Side-chain variants of a nanobody against a gammaproteobacterial DNA-binding protein

The surface covered by the nanobody was a patch of helices and loops on its target, a DNA-binding protein from Gammaproteobacteria. Alanines and leucines made up much of it, interspersed with histidine, arginine and aspartate. All structures and effects described here came from structure prediction rather than measurement, and real binding may differ.

Target sequence: MSHTINDPAAILASALAHHRDGLDPELIELPESAVFPHLIPAQPSTARKSRVTGTLLGKPTPPFVKRGRSVRYRLKDVLDWLADGDAYGNTAEACLAGGAHGDA

Starting nanobody: EVQLLESGGGEVQPGGSLRLSCAASGFTGRLTVDSWYRQAPGKQREWVSIILFNGTILYAESVKGRFTISRDNAKNTLYLQMSSLRAEDTAVYYCAREDLSNYRRPGGRNTYWGQGTLVTVKP

Computed backbone of the complex, before any changes:
Amino acid sequence: MSHTINDPAAILASALAHHRDGLDPELIELPESAVFPHLIPAQPSTARKSRVTGTLLGKPTPPFVKRGRSVRYRLKDVLDWLADGDAYGNTAEACLAGGAHGDA
Amino acid sequence: EVQLLESGGGEVQPGGSLRLSCAASGFTGRLTVDSWYRQAPGKQREWVSIILFNGTILYAESVKGRFTISRDNAKNTLYLQMSSLRAEDTAVYYCAREDLSNYRRPGGRNTYWGQGTLVTVKP
């Protein structure tokens, strides 16, 4: 019997729906597989390396929480990371197209 | 102000197909989530399909394999191609757009809804 409730994409969709319905994103925890690559365009292996280096896609890595052996990300922290919309942060993510920017 | 206008609803036989459109205007969000929802009479509104700012697409289990969401960014229009329609798909279908970069509640509206388009699958 196939069960899609453990599907990372379905977990993400449910979390986004709960957020839309008013649940505080600080209270919504996502497994790594629901965040990467769906919300943040990096492979899980890149996410794991970022937790060691502290850097993800040219920005400080989003905070994470350990729950036993699993790593969880609060939706709030992922959204803050994504919405950290200073021009050089977004330019760094889009720099595959060749942007110039300065550190402030 | 943001406006969303659905179209394409109507009556169809079981097994038939319809294509819904949602024209958006006046919205410029960076981290947008575009969605289709539906609400059958007497039931709560439920999500059907979602397309994220980065192109990730999600479907409710009940519509997987039968419905296809797409977006034309140049026309600022969201689509839902529905096929293999069943009686239980009868509902008012709504499009919604949310800007995830403004998730805080006080003083801001982050989600906009269309007025809906009725899809009726005849028994």

Residues are numbered sequentially along each chain, not by an antibody scheme. At the start, the binder's CDR1 reached target Leu82, its CDR2 lay across Ala9, Ala13, His38 and Leu39, and its CDR3 covered the region around Leu16, His19, Arg20 and Leu79. This design was the first lead, and each round was built on and compared with the current lead.

The first round paired Phe53Pro with Arg105Asn, and the prediction was a loss in affinity. Phe53 in CDR2 had rested against target Leu39 and Leu82, whereas Arg105 in CDR3 had no consistent partner. The variant could not be placed reliably on the target. Trading an aromatic ring for backbone-constraining proline was the likelier cause, although the mutations were not separated.

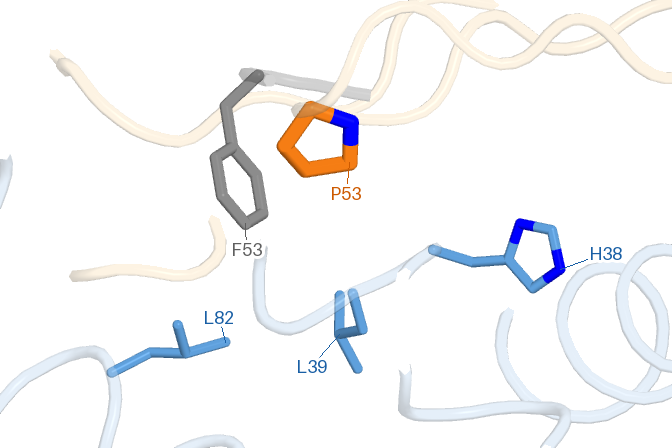
Phe53Pro is shown near target His38, Leu39 and Leu82, with the old side chain gray, the new one orange and target residues blue. Only one of the repeated predictions is pictured each time, with dashes for its possible hydrogen bonds; only those that persist from model to model count as bonds in the text.

When Ser35Trp and Leu52Met were introduced, predicted binding held about steady, and the lead was kept. In CDR1, tryptophan exchanged the serine's hydrogen bond to target Arg20 for packing against Leu16, Ala17 and Arg20. In CDR2, methionine settled against target Leu12, which the leucine had only grazed. The added packing may have merely offset the lost bond.

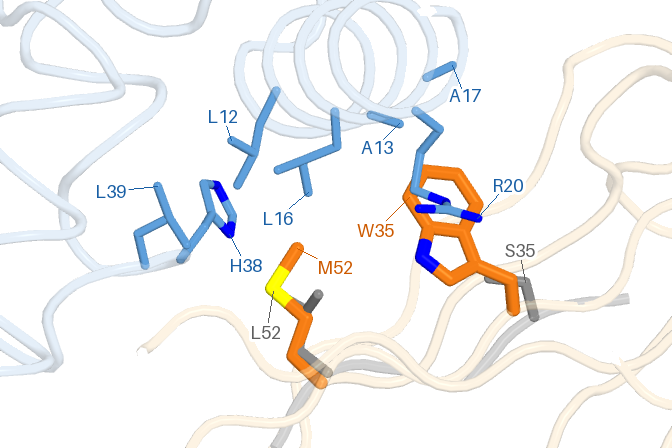
Ser35Trp and Leu52Met are shown with target Leu12, Leu16, Ala17 and Arg20.

Relative to the current lead, Leu100Val with Tyr103Phe was predicted to disfavor complex formation strongly. In CDR3, Leu100 had lain against target Leu16 and Leu79, while Tyr103 met Pro25, Lys76 and Leu79 and hydrogen-bonded to Asp80. Valine has a shorter reach and phenylalanine lacks the hydroxyl, but with no dependable model of the complex, neither could be singled out.

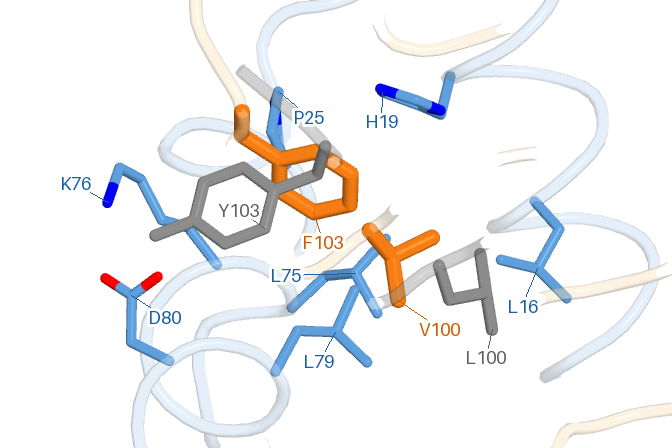
Leu100Val and Tyr103Phe are shown with target Leu16, Pro25, Lys76, Leu79 and Asp80.

Following Leu31Val and Leu100Phe, the binder was expected to bind much less tightly. Leu31 in CDR1 had touched target Leu82, close to the surface covered by the binder's Leu100. Again no trustworthy arrangement emerged. Valine may have fallen short of its partner, or the rigid phenyl ring may have fitted poorly against target Leu16 and Leu79.

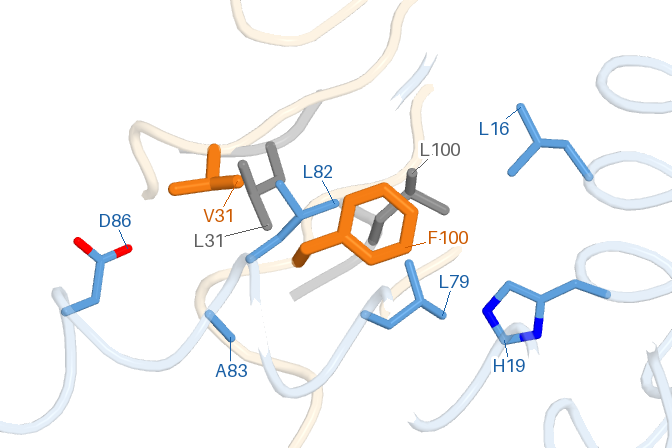
Leu31Val and Leu100Phe are shown with target Leu16, Leu79 and Leu82.

For Asn54Thr with Thr111Ser, the prediction was a large gain in affinity. Thr54 in CDR2 kept the hydrogen bond to the backbone of target His38 and added packing against His38 and Leu39, as befits a side chain bearing both a hydroxyl and a methyl. Nearby, binder Leu52 closed on His38, Thr56 hydrogen-bonded to it, and Leu58 reached target Leu12. Ser111 in CDR3 lay against target Arg20 as threonine had. The contacts pointed to position 54 without isolating it, and both mutations were carried forward.

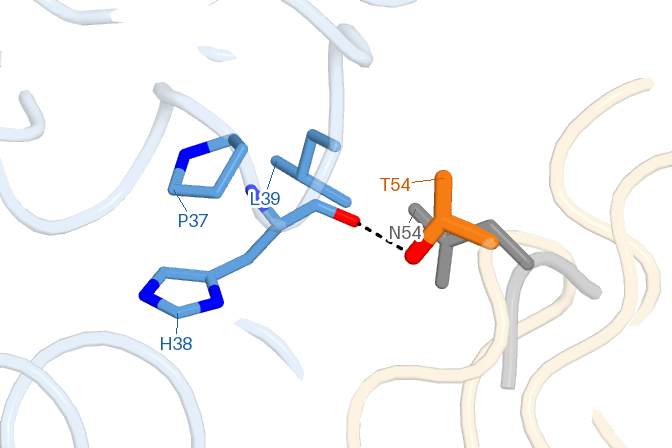
Asn54Thr is shown with target Pro37, His38 and Leu39.

When Thr54Gln was introduced into this lead, modelled binding declined sharply. Glutamine preserved the backbone hydrogen bond but gave up the packing against target His38 and Leu39. Binder Leu52 also drew away from His38, and Tyr103 lost its bond to target Asp80. A compact fit against the loop apparently mattered beyond the hydrogen bond alone.

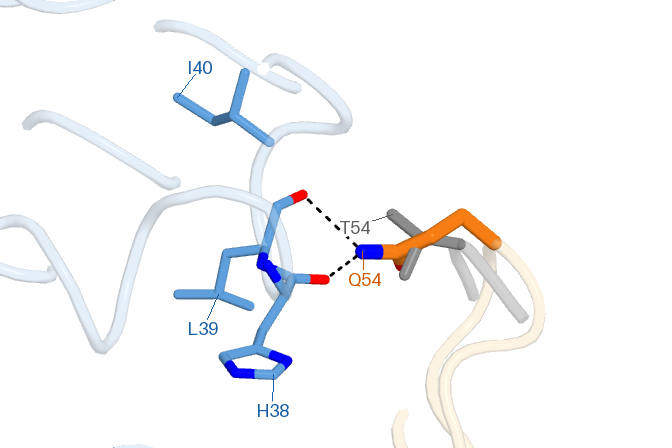
Thr54Gln is shown with target His38, Leu39 and Ile40, the old binder superimposed on the new pose.

Compared with the current lead, Ser35Tyr seemed to leave predicted complex formation about unchanged, and it was not retained. Tyrosine leaned on target Arg20 in place of the serine's hydrogen bond. The binder shifted, its Ser111 switching from packing to hydrogen bonding with Arg20 and its Leu52 meeting target Leu16. These exchanges plausibly cancelled out.

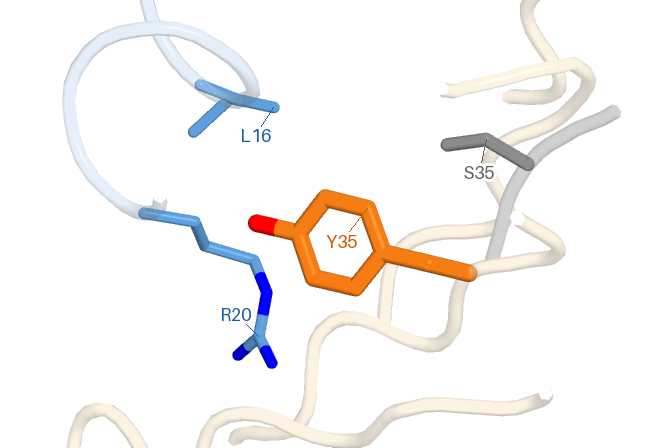
Ser35Tyr is shown with target Leu16 and Arg20.

After Glu98Arg and Tyr103Ser, the binder was expected to hold the target far less tightly. Glu98 in CDR3 had formed a hydrogen bond with target His19 and a salt bridge with Arg20, while Tyr103 had engaged His19, Pro25, Leu79 and Asp80. The variant found no convincing placement. A positive charge facing Arg20 was a plausible liability, though the loss of the ring could have contributed.

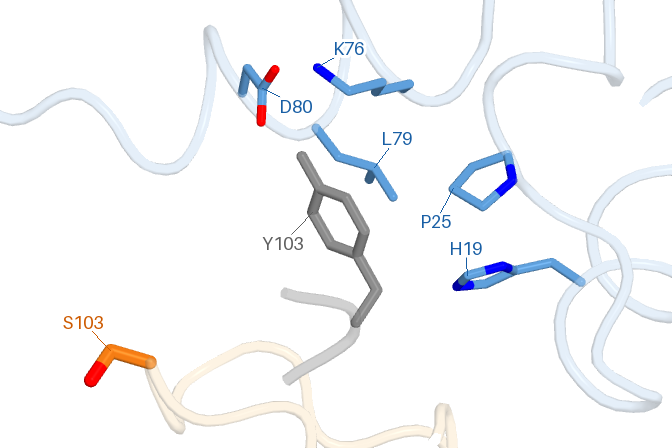
Tyr103Ser is shown with target His19, Pro25, Leu79 and Asp80, the variant superimposed on the earlier pose.

The next round combined Thr54Asn and Ser111Asp, for a computed loss in affinity. Asp111 gained a salt bridge to target Arg20. Asparagine kept the backbone hydrogen bond but lost the packing against target His38 and Leu39, and binder Thr56 no longer bonded to His38. The new charge pair apparently could not make up for a looser CDR2.

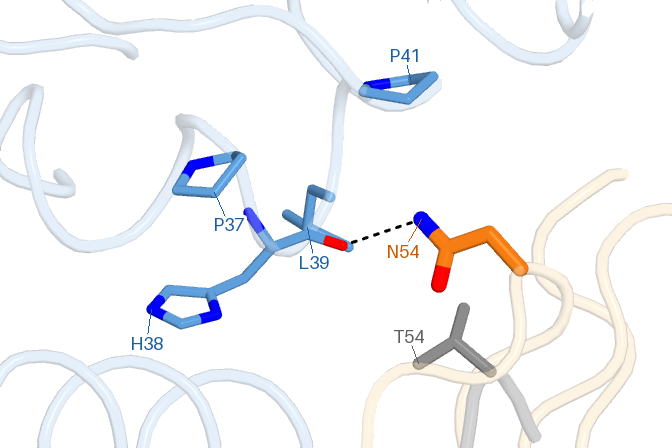
Thr54Asn is shown with target Pro37, His38, Leu39 and Pro41.

When Phe53Val was introduced, predicted binding declined. The ring had spanned target Leu39 and Leu82, whereas valine only brushed His38, Leu39 and Leu96. The binder moved, bringing its framework Tyr37 onto target Ala13 and Ala17 but detaching its Thr54 from the His38 loop. This suggested that the ring also helped keep its neighbor in position.

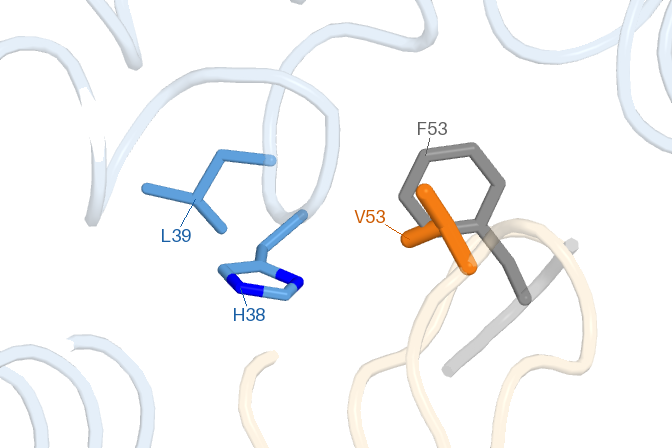
Phe53Val is shown with target His38 and Leu39, the old binder superimposed on the new pose.

Relative to the current lead, Glu98Leu with Tyr103Thr was predicted to favor complex formation. Leu98 replaced the glutamate's hydrogen bond and salt bridge with packing across target Leu16, His19 and Arg20. Thr103 retained only the contact with His19, and binder Leu52 eased off target His38. Burying a carboxylate carries a desolvation cost, so leucine may have suited this partly nonpolar spot better, although its share was not isolated. Both mutations entered the lead.

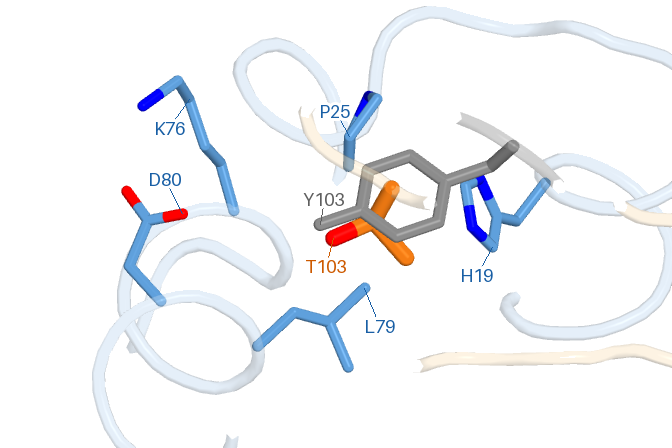
Tyr103Thr is shown with target His19, Pro25, Leu79 and Asp80.

Following Thr56Ser, the binder was expected to bind more tightly, and this variant became the lead. Like threonine, the CDR2 serine both touched and hydrogen-bonded to target His38. Elsewhere, binder Leu58 reached His38 and framework Trp47 reached target Ala9, although binder Tyr37 left Arg20 and Glu61 approached the like charge of target Asp7. Removing a methyl may have allowed closer seating.

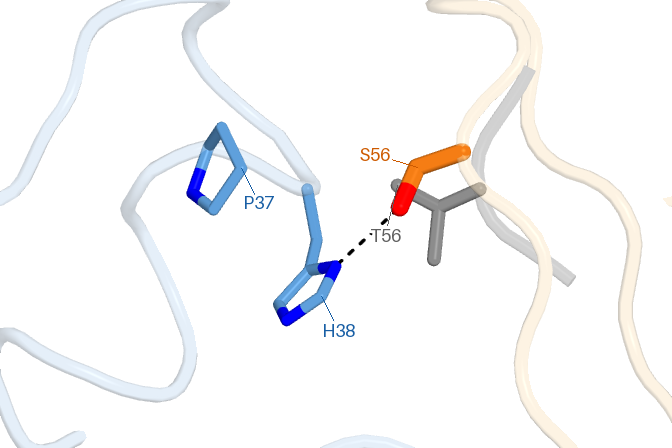
Thr56Ser is shown with target Pro37 and His38.

For Leu58Trp, the prediction was a large loss in affinity. Tryptophan in CDR2 met the same target residues as leucine, namely Ala9, Leu12 and His38. However, the binder was displaced and its Trp47 parted from Ala9. The bulky indole probably acted as a wedge, at a cost that separating binder Glu61 from target Asp7 did not repay.

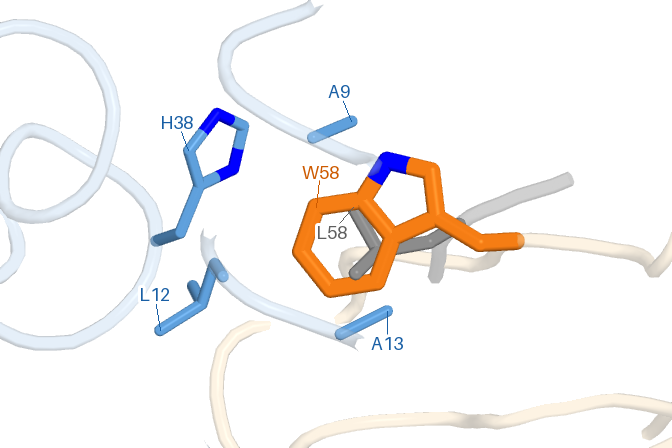
Leu58Trp is shown with target Ala9, Leu12, Ala13 and His38.

When Phe53Pro and Ser56Gly were introduced together, modelled binding fell steeply. Proline lost the ring's hold on target Leu39 and Leu82, and glycine lost the serine's hold on His38. As the binder shifted, its Tyr37 regained target Arg20, but its Leu31 and Thr54 lost their packing. The disruption thus seemed to spread beyond the mutated positions.

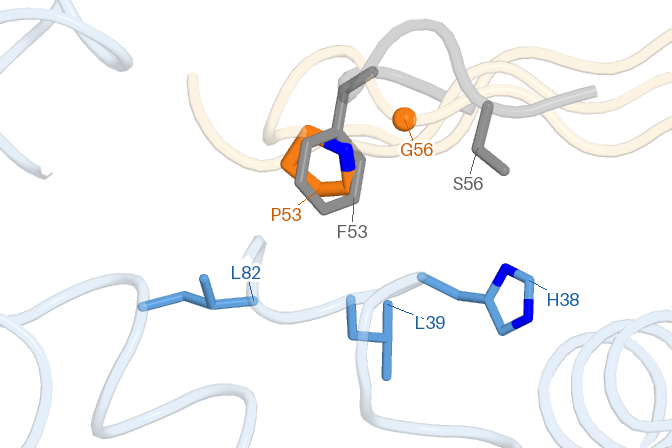
Phe53Pro and Ser56Gly are shown with target His38, Leu39 and Leu82.

Against the current lead, Ser35Leu was predicted to leave complex formation essentially unaffected, and serine stayed. By now Ser35 only skimmed target Arg20, and leucine made no lasting contact, so there was presumably little to lose or gain.

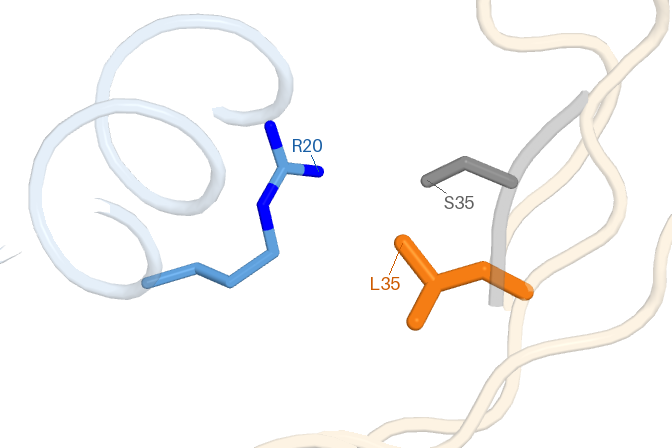
Ser35Leu is shown with target Arg20.

After Leu52Ser, the binder was expected to bind about as tightly as the lead, which was kept. Leucine had sat loosely near target Leu16, His38 and Leu39, whereas serine hydrogen-bonded to the His38 backbone. In a shifted pose, binder Tyr37 engaged target Ala13, Leu31 moved from target Leu82 to Glu93, and Phe53 left Leu39 and Leu82. One set of contacts appeared to substitute for another.

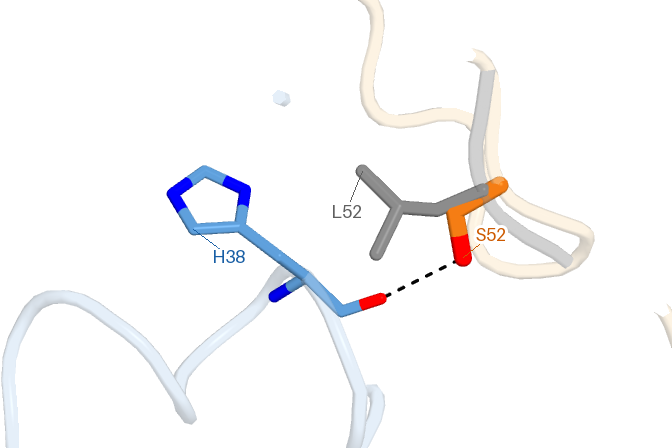
Leu52Ser is shown with target His38, the old binder superimposed on the new pose.

The round pairing Ser56Pro with Leu58Asp gave a large computed loss in affinity. Proline removed the hydroxyl that had bonded to target His38, and aspartate put a charge where leucine had covered Ala9, Leu12 and His38. Either could have been responsible, and the modelled complex was too uncertain to interpret.

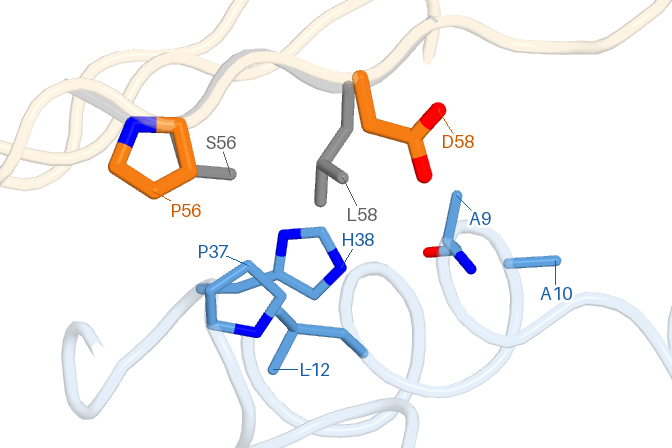
Ser56Pro and Leu58Asp are shown with target Ala9, Leu12 and His38, the variant superimposed on the earlier pose.

When Ser35Asn and Ser111Leu were introduced, predicted binding declined greatly. Asn35 had no stable partner, and Leu111 lay against target Arg20 as serine had. The binder shifted, but the contacts did not explain so large a loss.

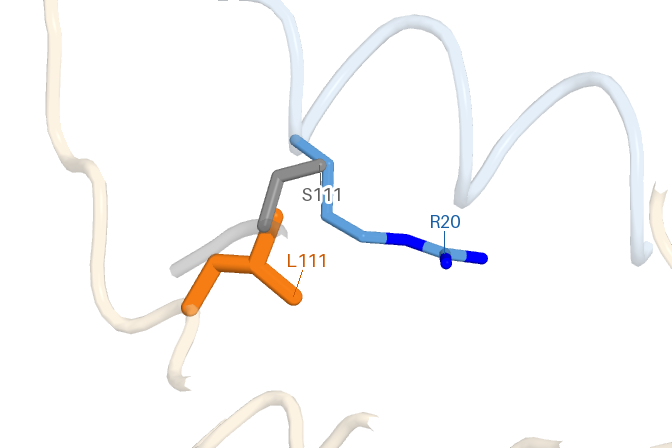
Ser111Leu is shown with target Arg20.

Relative to the current lead, Leu98Ile with Leu100His was predicted to disfavor complex formation strongly. Together these CDR3 leucines had covered target Leu16, His19, Arg20 and Leu79, and the variant could not be positioned with confidence. A polar imidazole may have been ill suited to the target's leucines, or isoleucine's branching may have altered the fit.

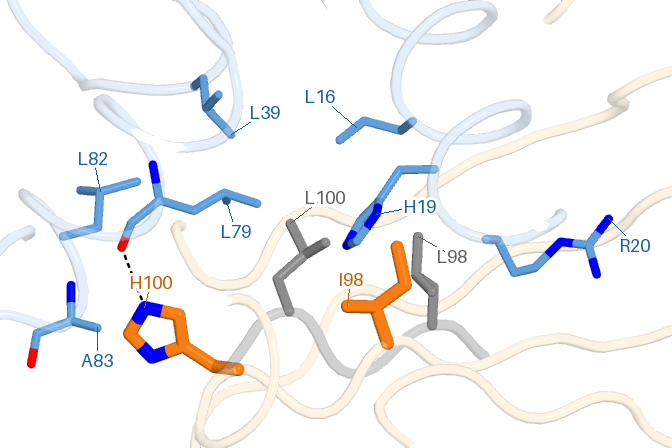
Leu98Ile and Leu100His are shown with target Leu16, His19, Arg20 and Leu79.

The best design overall carried Asn54Thr, Thr56Ser, Glu98Leu, Tyr103Thr and Thr111Ser. Its interface was modelled with confidence, and its predicted binding was far better than that of the start.

Final nanobody: EVQLLESGGGEVQPGGSLRLSCAASGFTGRLTVDSWYRQAPGKQREWVSIILFTGSILYAESVKGRFTISRDNAKNTLYLQMSSLRAEDTAVYYCARLDLSNTRRPGGRNSYWGQGTLVTVKP

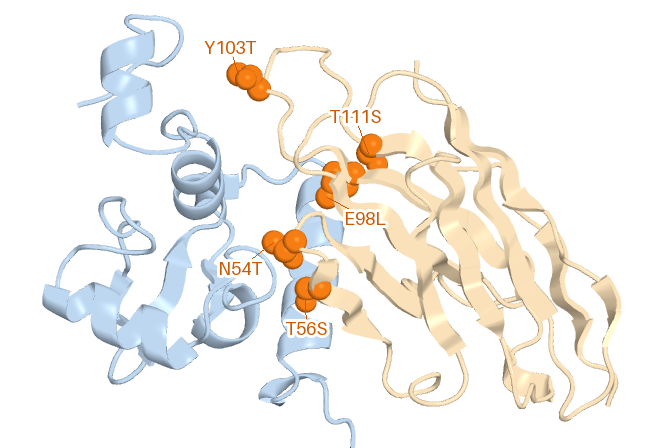
The whole final complex is shown with the target pale blue, the binder pale orange and side chains that differ from the start as orange spheres.

The predictions favored nonpolar side chains of matched size over the target's helices. Binder Leu31 covered Leu82, Phe53 bridged Leu39 and Leu82, and Leu100 bridged Leu16 and Leu79, while Trp47, Ile50 and Leu58 together covered Ala9, Leu12 and Ala13. At the target's His38 loop, they favored small hydroxyl-bearing residues that could pack and hydrogen-bond at once, with threonine at binder position 54 and serine at 56. Target Arg20 needed no salt bridge, being flanked by binder Leu98, Ser111 and Trp113 and hydrogen-bonded by the backbone of Arg97. Binder positions 35 and 52 tolerated several replacements without benefit.

The predictions disfavored a smaller residue at binder position 53, a long amide at 54 and a bulky ring at 58. With less certainty, because the mutations came in pairs, they also argued against proline at 53 or 56, a negative charge at 58, a positive charge at 98, leucine at 111, and replacing the leucine at 100.